# Minibinder variants against the adenovirus E4 ORF1 protein

The binder covered a surface of short strands and adjoining loops on the Mastadenovirus Early 4 ORF1 protein, where aromatic and aliphatic side chains lay beside accessible backbone groups.

Target sequence: MAAAVEALYVVLEREGAILPRQEGFSGVYVFFSPINFVIPPMGAVMLSLRLRVCIPPGYFGRFLALTDVNQPDVFTESYIMTPDMTEELSVVLFNHGDQFFYGHAGMAVVRLMLIRVVFPVVRQASNV

Starting minibinder, 78 residues: SYEAVDAYMDRVMKLLQARGAFDKEDQAELIRDASEGDRPFPEALRHLLERAREKGRDAEAVEEGFRILNEFEAEEAQ

Folding the sequences together gives this model.
Amino acid sequence: MAAAVEALYVVLEREGAILPRQEGFSGVYVFFSPINFVIPPMGAVMLSLRLRVCIPPGYFGRFLALTDVNQPDVFTESYIMTPDMTEELSVVLFNHGDQFFYGHAGMAVVRLMLIRVVFPVVRQASNV
Amino acid sequence: SYEAVDAYMDRVMKLLQARGAFDKEDQAELIRDASEGDRPFPEALRHLLERAREKGRDAEAVEEGFRILNEFEAEEAQ
């Protein structure tokens, strides 16, 4: 979008969508659930964040689990996001605990890390 | 607090599961009610218990579930 200013552009698509928050001055962004959700014991849920993210060119985005101690048994699938992905963002959350997990609207659910990427060509070494 | 809500939800859910008063349809209805219906968890749980009563499930377990939920609501009023 704005080539002069690097920014993580977000489009809020549906009611309840919450603008992600940058963690301090890092390339890490916290995303929040727009709704309540329930994950059965040893189960999973696909949770739409009801927004789209525009990864800036030259970067990948990688999902990370939260480090919140209140969610020790809830994990996320590691996704790689690229600038050409334009669909509404969903995350998969796994409950590795033996009790129901009750997610509340507004709860932080995943982190996204932006990673600068280079594209070196592949070459075979002449002496291996 | 969310911690209090979660604790009371767990108490009732464990009770109903142990007594066979909670099945997959009940789970789907709870998830739908809390998520799609934008309903607070205690209200969604109350609806679950009301449906269980109407279905004639283990009455002792269902009434204990209501008692636990009423206890939570009484504590929230303080």
């Amino acid at each position: 979008m704005a080539a002069a200013v690097e920014a993580l552009y977000v489009v809020l698509e549906r009611e309840g969508a919450i603008l992600p928050r940058q963690e301090g001055f890092s390339g890490v962004y916290v995303f929040f659930s727009p709704i309540n959700f329930v994950i059965p014991p040893m189960g999973a849920v696909m949770l739409s964040l009801r927004l789209r993210v525009c990864i800036p060119p030259g970067y990948f985005g990688r999902f990370l689990a939260l480090t919140d101690v209140n969610q020790p048994d809830v994990f996320t699938e590691s996704y790689i996001m690229t600038p050409d992905m334009t669909e509404e963002l969903s995350v998969v959350l796994f409950n590795h605990g033996d009790q129901f997990f009750y997610g509340h609207a507004g709860m932080a659910v995943v982190r996204l890390m932006l990673i600068r990427v280079v594209f070196p060509v592949v070459r075979q070494a002449s002496n291996v | 607090s969310y911690e209090a809500v979660d604790a009371y939800m767990d108490r009732v859910m464990k009770l109903l599961q142990a007594r066979g008063a909670f099945d997959k349809e009940d789970q789907a209805e709870l998830i739908r009610d809390a998520s799609e219906g934008d309903r607070p968890f205690p209200e969604a749980l109350r609806h679950l218990l009301e449906r269980a009563r109407e279905k004639g499930r283990d009455a002792e377990a269902v009434e204990e579930g209501f008692r636990i939920l009423n206890e939570f609501e009484a504590e929230e009023a303080q």

All structures and binding outcomes described here came from computational prediction, and none was measured.

In the binder's first helix, Tyr2 and Val5 rested on target His104, Asp6 hydrogen-bonded to it, and Asp6 and Met9 lay against target Tyr102. Binder Met13, Phe22 and Gln27 gathered around target Phe100. In the second helix, Ile31 met target Val38 and Ser35 bonded to the backbone of target Asn36, while Phe41 of the third helix spanned both regions. Each trial mutated the parent sequence, meaning the best binder so far.

## Trial 1

Mutating tyrosine 2 to phenylalanine, glutamine 27 to phenylalanine, serine 35 to glutamine and arginine 39 to methionine had a strongly negative predicted effect. The original residues had reached target His104, Pro40, Phe100 and Asn36. The variant could not be placed reliably, so its contacts offered no explanation.

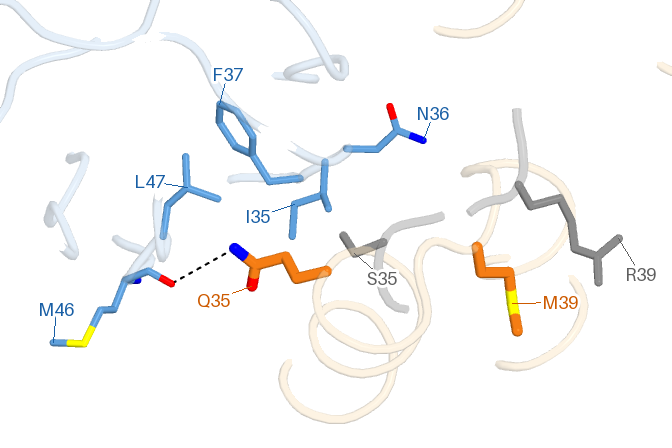
Serine 35 to glutamine and arginine 39 to methionine near target Ile35, Asn36 and Met46, with old side chains gray, new ones orange and target residues blue. Here and below, any dashes link polar atoms that lie close in one sampled model; only those that persist from model to model count as bonds in the text.

## Trial 2

For tyrosine 2 to threonine with glutamine 27 to valine, the predicted effect was strongly negative. No dependable binding position emerged. Both replacements were shorter and beta-branched, which may have strained the helices or left target His104, Pro40 and Phe100 out of reach.

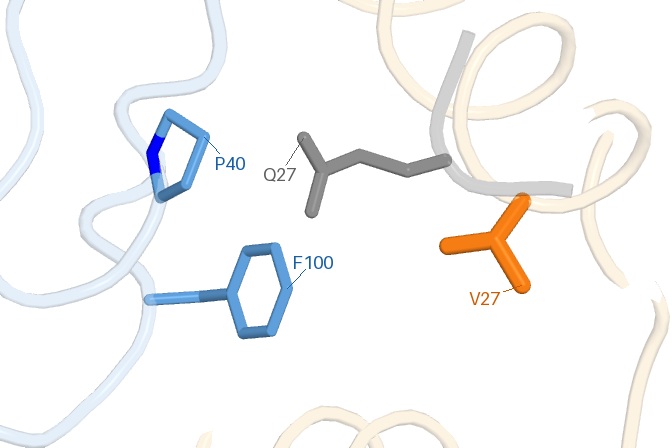
Glutamine 27 to valine, overlaid on the parent's pose, near target Pro40 and Phe100.

## Trial 3

Methionine 13 to leucine, proline 40 to serine, proline 42 to leucine and glutamate 76 to methionine together had a large negative predicted effect. Only Met13 had made a substantial contact, with target Phe100. The pose became uncertain, perhaps because removing the prolines loosened the backbone around binder Phe41.

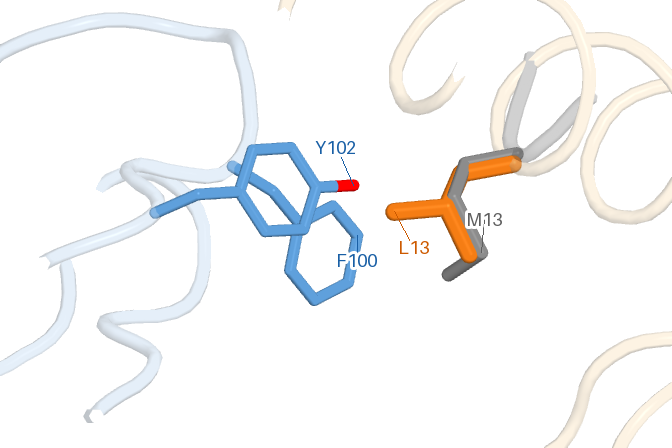
Methionine 13 to leucine, overlaid on the parent's pose, near target Phe100 and Tyr102.

## Trial 4

This trial changed aspartate 6 to tyrosine and methionine 9 to phenylalanine, and the predicted effect was strongly negative. The carboxylate that had bonded to target His104 was gone, and the new rings may have crowded target Tyr102, although the complex was too uncertain to confirm this.

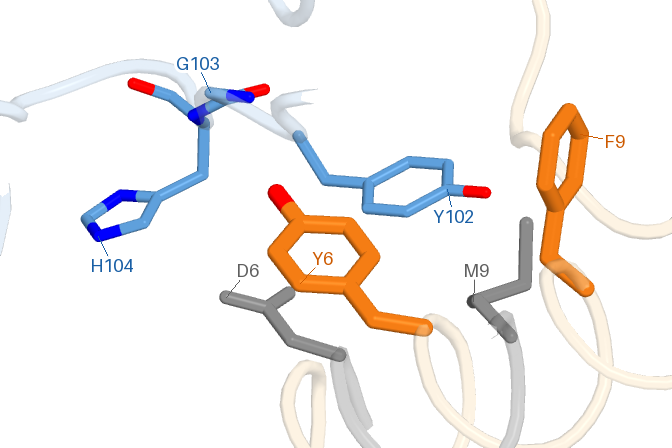
Aspartate 6 to tyrosine and methionine 9 to phenylalanine beside target Tyr102 and His104.

## Trial 5

Tyrosine 2 to asparagine, phenylalanine 22 to methionine, proline 40 to serine and phenylalanine 41 to histidine gave a negative predicted effect. Binder Phe41 had touched target Asn36, Val38 and Tyr102 through His104. The more polar histidine may have suited that patch less well, but the pose was unresolved and no mutation was isolated.

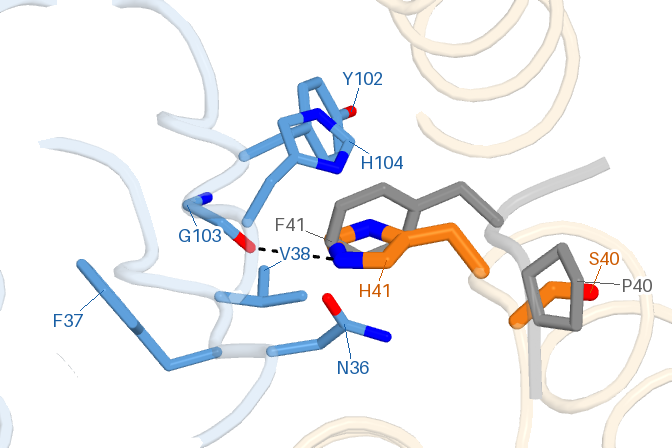
Phenylalanine 41 to histidine and proline 40 to serine near target Asn36, Val38 and His104.

## Trial 6

Combining phenylalanine 22 to methionine, glutamine 27 to phenylalanine, serine 35 to glutamine and alanine 74 to glutamate produced a strongly negative predicted effect. The set altered partners of target Phe100 and Asn36, along with a fourth-helix position lacking stable target contact. Without a trustworthy pose, the cause remained open.

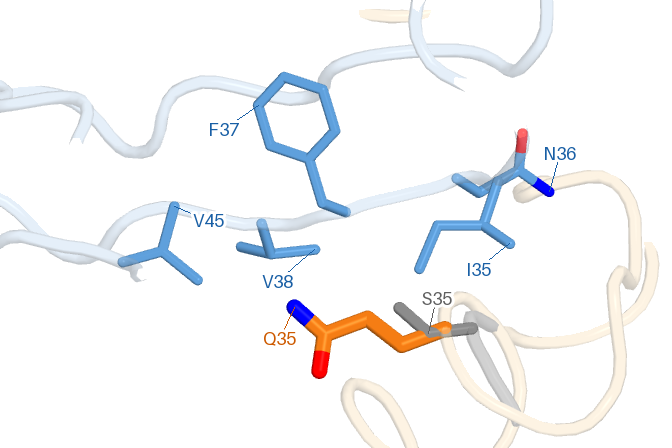
Serine 35 to glutamine beside target Ile35, Asn36 and Phe37.

## Trial 7

With aspartate 6 to glutamate and serine 35 to threonine, the predicted effect was strongly negative. The original residues had hydrogen-bonded to target His104 and the Asn36 backbone, respectively. These conservative mutations left no reliable pose, suggesting that at least one site was sensitive to side-chain length or shape.

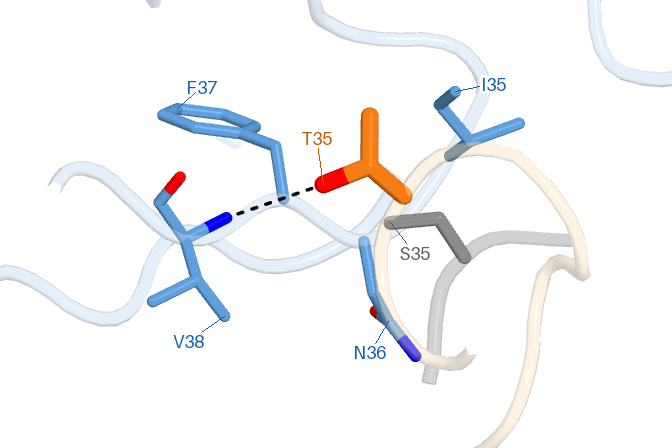
Serine 35 to threonine beside target Ile35, Asn36 and Phe37.

## Trial 8

Tyrosine 2 to glutamine, aspartate 10 to glycine, glutamine 27 to serine and serine 35 to aspartate had a large negative predicted effect. New contacts could not be assigned. Glycine may have destabilized the first helix, and aspartate could not normally donate a hydrogen bond to the target backbone as serine could.

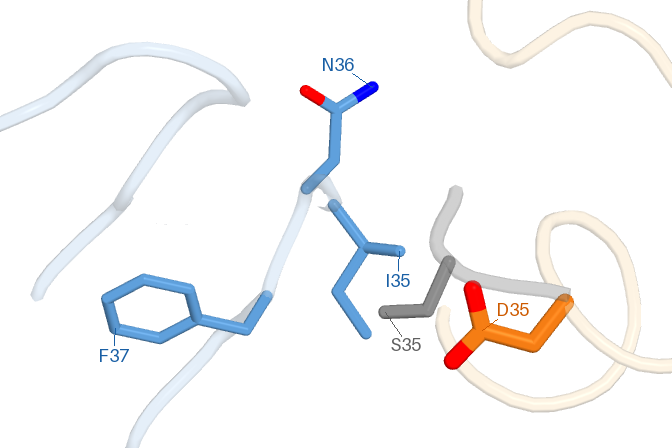
Serine 35 to aspartate next to target Ile35, Asn36 and Phe37.

## Trial 9

The mutations were tyrosine 2 to asparagine, valine 5 to histidine, aspartate 6 to asparagine and glutamine 27 to methionine, and their predicted effect was strongly negative. Binder positions 2, 5 and 6 had all contacted target His104, so remodelling them together plausibly contributed to the poorly defined complex.

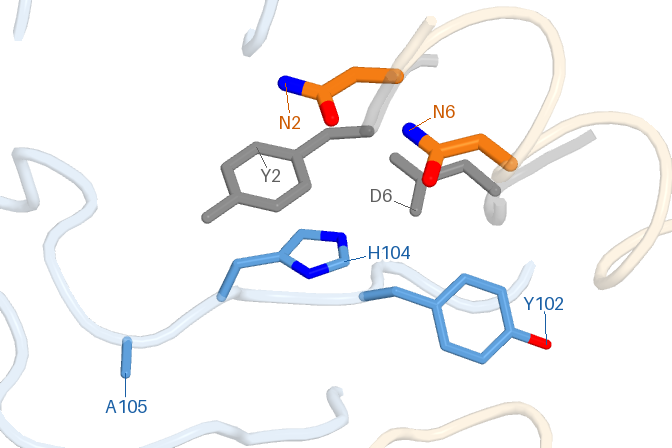
Aspartate 6 to asparagine and tyrosine 2 to asparagine, overlaid on the parent's pose, near target Tyr102 and His104.

## Trial 10

Serine 35 to glutamine with arginine 39 to aspartate had a positive predicted effect. Whereas Ser35 had bonded to the backbone of target Asn36, the longer Gln35 lay against target Ile35 and bonded to the backbone of target Met46. In the binder's loop, Arg39 had only grazed target Asn36, but Asp39 hydrogen-bonded to it through its own backbone.

Either mutation could have supplied the gain, and both entered the parent sequence. Gln35 had also appeared in trials 1 and 6, suggesting that its companions there were responsible for those losses.

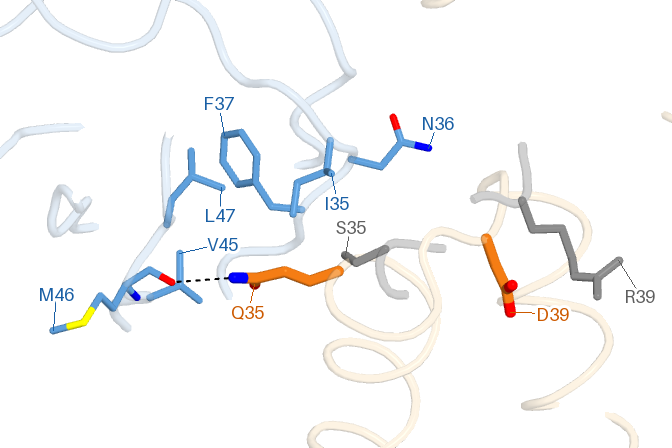
Serine 35 to glutamine and arginine 39 to aspartate near target Ile35, Asn36 and Met46.

## Trial 11

For aspartate 10 to glutamate, methionine 13 to glutamine, lysine 14 to arginine and phenylalanine 22 to methionine, the predicted effect was strongly negative. Asp10 and Lys14 had been marginal contacts, while Met13 and Phe22 had covered target Phe100. Weaker hydrophobic cover was a plausible cause, though the variant's placement was unreliable.

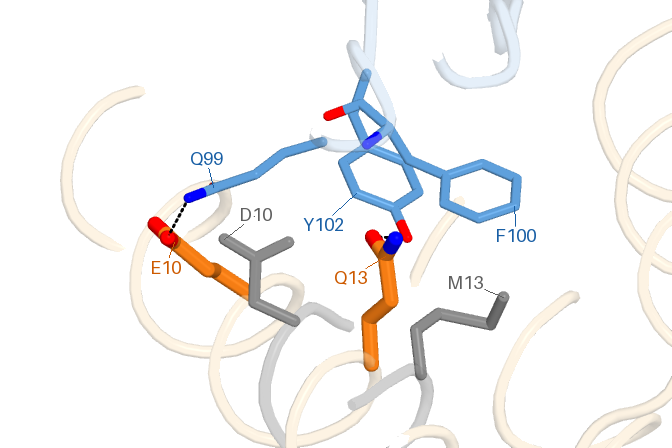
Methionine 13 to glutamine and aspartate 10 to glutamate near target Gln99, Phe100 and Tyr102.

## Trial 12

Changing aspartate 10 to serine, glutamine 27 to tyrosine, proline 40 to serine and phenylalanine 41 to tyrosine gave a large negative predicted effect. No clear binding mode remained. The Phe41 site between target Val38 and His104 may have lacked room for a hydroxyl, but the other mutations could equally have mattered.

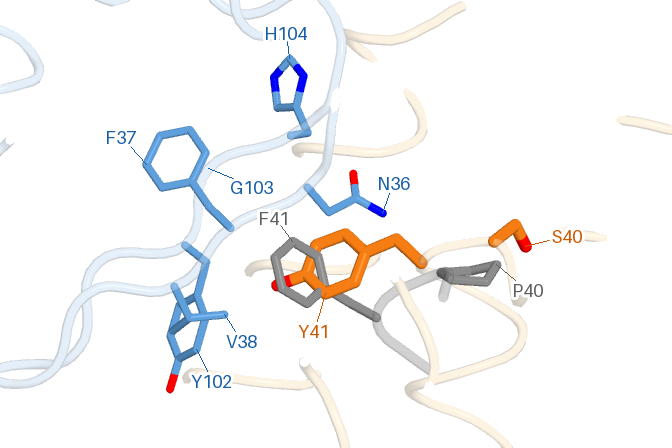
Phenylalanine 41 to tyrosine and proline 40 to serine near target Asn36, Val38 and His104.

## Trial 13

On its own, glutamine 35 to isoleucine had a strongly negative predicted effect. Binder Gln35 had touched target Ile35 and bonded to the backbone of target Met46, and without it the binder had no dependable pose. Isoleucine offered nonpolar surface but was shorter and lacked the amide, implying that reach and hydrogen bonding mattered here.

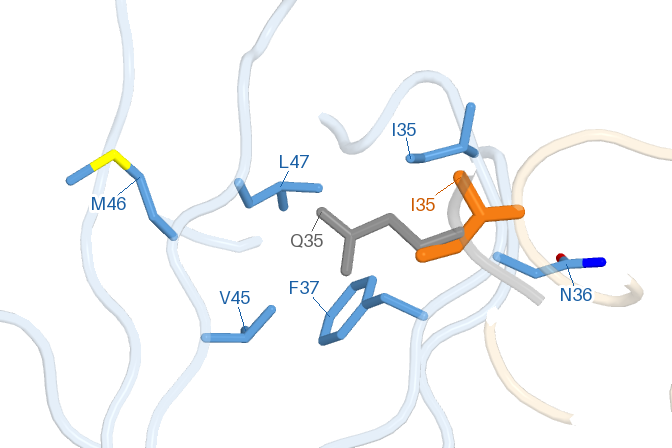
Binder glutamine 35 to isoleucine beside target Ile35, Phe37 and Met46.

## Trial 14

Aspartate 6 to leucine, lysine 14 to asparagine, phenylalanine 22 to tyrosine and glutamine 35 to serine were combined, with a strongly negative predicted effect. The side chains bonding to target His104 and Met46 were replaced at once, which may explain why the binder's position became uncertain.

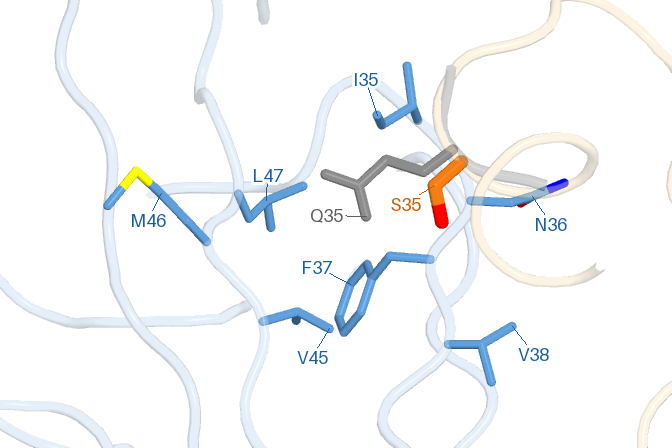
Glutamine 35 to serine, overlaid on the parent's pose, near target Ile35, Asn36 and Met46.

## Trial 15

When aspartate 6 to leucine was tested alone, the predicted effect was strongly negative. Asp6 had nestled against target Tyr102 and His104 and hydrogen-bonded to the latter, whereas the leucine variant could not be positioned with confidence. A need for a short carboxylate would fit this result and the mixed trials containing tyrosine, glutamate or asparagine here.

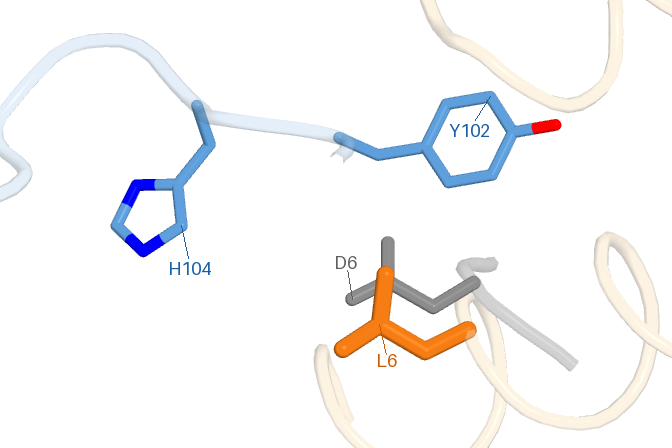
Aspartate 6 to leucine beside target Tyr102 and His104.

## Trial 16

Aspartate 10 to lysine, glutamine 35 to tyrosine, aspartate 38 to serine and phenylalanine 41 to alanine had a large negative predicted effect. The binder lost the amide that bonded to target Met46, a negative charge near target Arg50 and a broadly contacting ring. The ill-defined complex did not separate these losses.

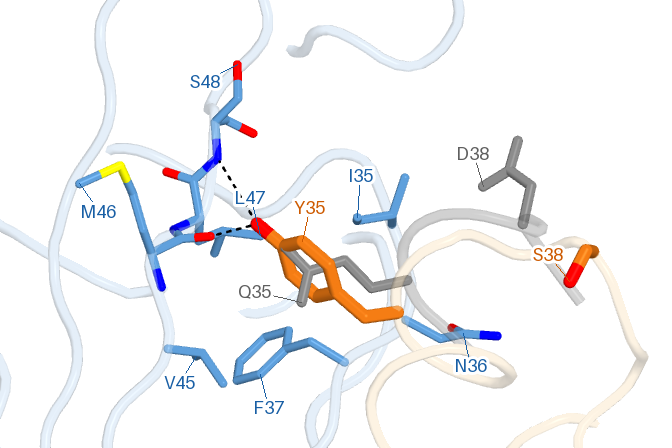
Glutamine 35 to tyrosine and aspartate 38 to serine near target Ile35, Met46 and Leu47.

## Trial 17

On its own, alanine 34 to leucine had a strongly positive predicted effect. Ala34, in the second helix, had scarcely reached target Asn36 and Val38. Leucine pressed against both and against target Phe37, probably filling space that the methyl group had left empty.

Elsewhere, binder Asp10 gained packing and a hydrogen bond with target Tyr102, and binder Lys14 bonded to target Gln99. Binder Gln27 and Ile31 lost their respective contacts with target Phe100 and Val38. Leu34 was carried into the parent sequence.

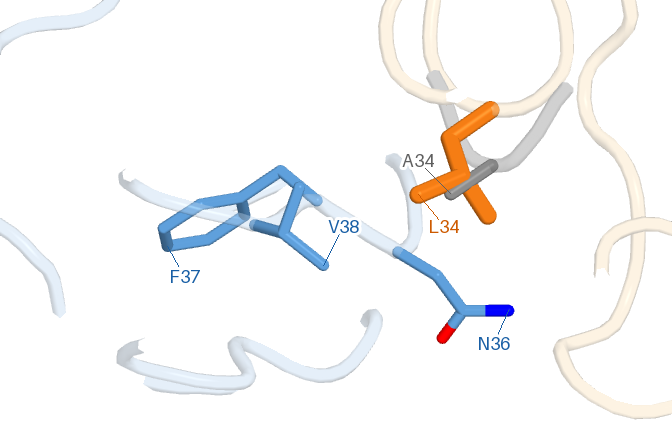
Alanine 34 to leucine beside target Asn36, Phe37 and Val38.

## Trial 18

For glutamine 27 to phenylalanine, the predicted effect was negative. Gln27 had touched target Pro40, and the ring additionally reached target Val38 and Ile39. Binder Asp6, Ile31 and Gln35 gained packing with target His104, Val45 and Leu47, respectively. However, binder Val5 parted from target His104, Ile31 from target Pro40 and Leu34 from target Val38. The bulky ring may therefore have displaced more useful contacts, and it was not retained.

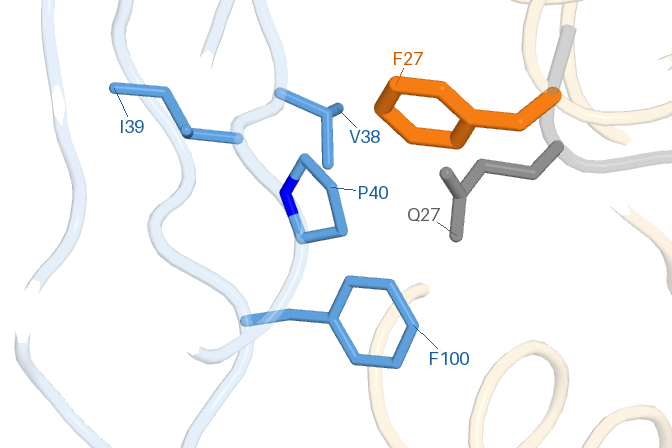
Glutamine 27 to phenylalanine near target Val38, Ile39 and Pro40.

## Trial 19

Tyrosine 2 to asparagine, lysine 14 to threonine, isoleucine 31 to asparagine and aspartate 39 to methionine together had a positive predicted effect. Ile31 had leaned on target Pro40, whereas Asn31 bonded to the backbone of target Val38 and touched target Val45, an arrangement suited to a small amide beside a strand.

Asn2 hydrogen-bonded to target His104, replacing tyrosine's bond to the backbone of target Ala105. Thr14 traded lysine's bond with target Gln99 for contact with target Phe100. Met39 kept the backbone bond to target Asn36, so that bond did not require aspartate. Binder Gln17 also reached target Pro41, Gln27 bonded to the backbone of target Ala44, and Gln35 met target Phe37. No single mutation could be credited, and all four were kept.

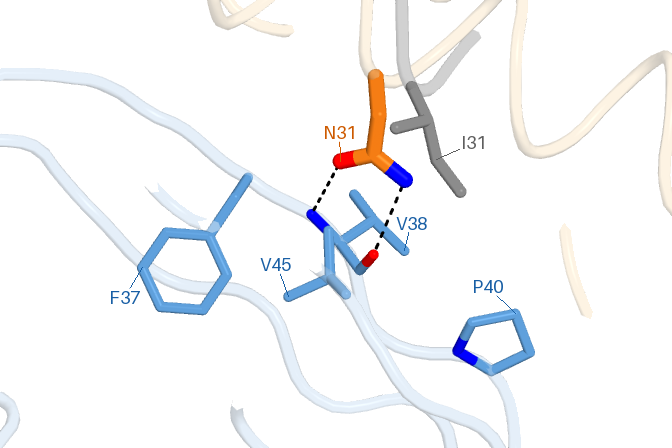
Isoleucine 31 to asparagine near target Val38, Pro40 and Val45.

## The resulting design and the target's preferences

The trial 19 variant was the best overall, with a confidently modelled interface and a large positive predicted effect relative to the start. It carried Asn2, Thr14, Asn31, Leu34, Gln35 and Met39.

Final sequence: SNEAVDAYMDRVMTLLQARGAFDKEDQAELNRDLQEGDMPFPEALRHLLERAREKGRDAEAVEEGFRILNEFEAEEAQ

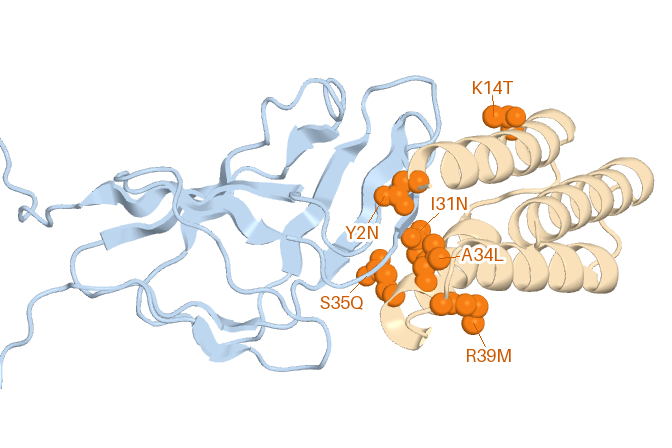
The final complex, with the target pale blue, the binder pale orange and side chains that differ from the start as orange spheres.

Along the target's strands, the predictions favored leucine at binder position 34, covering target Asn36 through Val38, and glutamine at 35, reaching the backbone of target Met46. Beside target His104, they favored aspartate at position 6. Single mutations supported each of these choices.

Combined mutations gave less direct support for binder Asn31 against the target backbone, hydrophobic Met13 and Phe22 around target Phe100, and a proline-flanked Phe41 between target Asn36 and His104. The predictions argued against replacing the hydrogen-bonding side chains at binder positions 6 and 35 with aliphatic ones, and against a bulky ring in place of Gln27, even where it added local contact.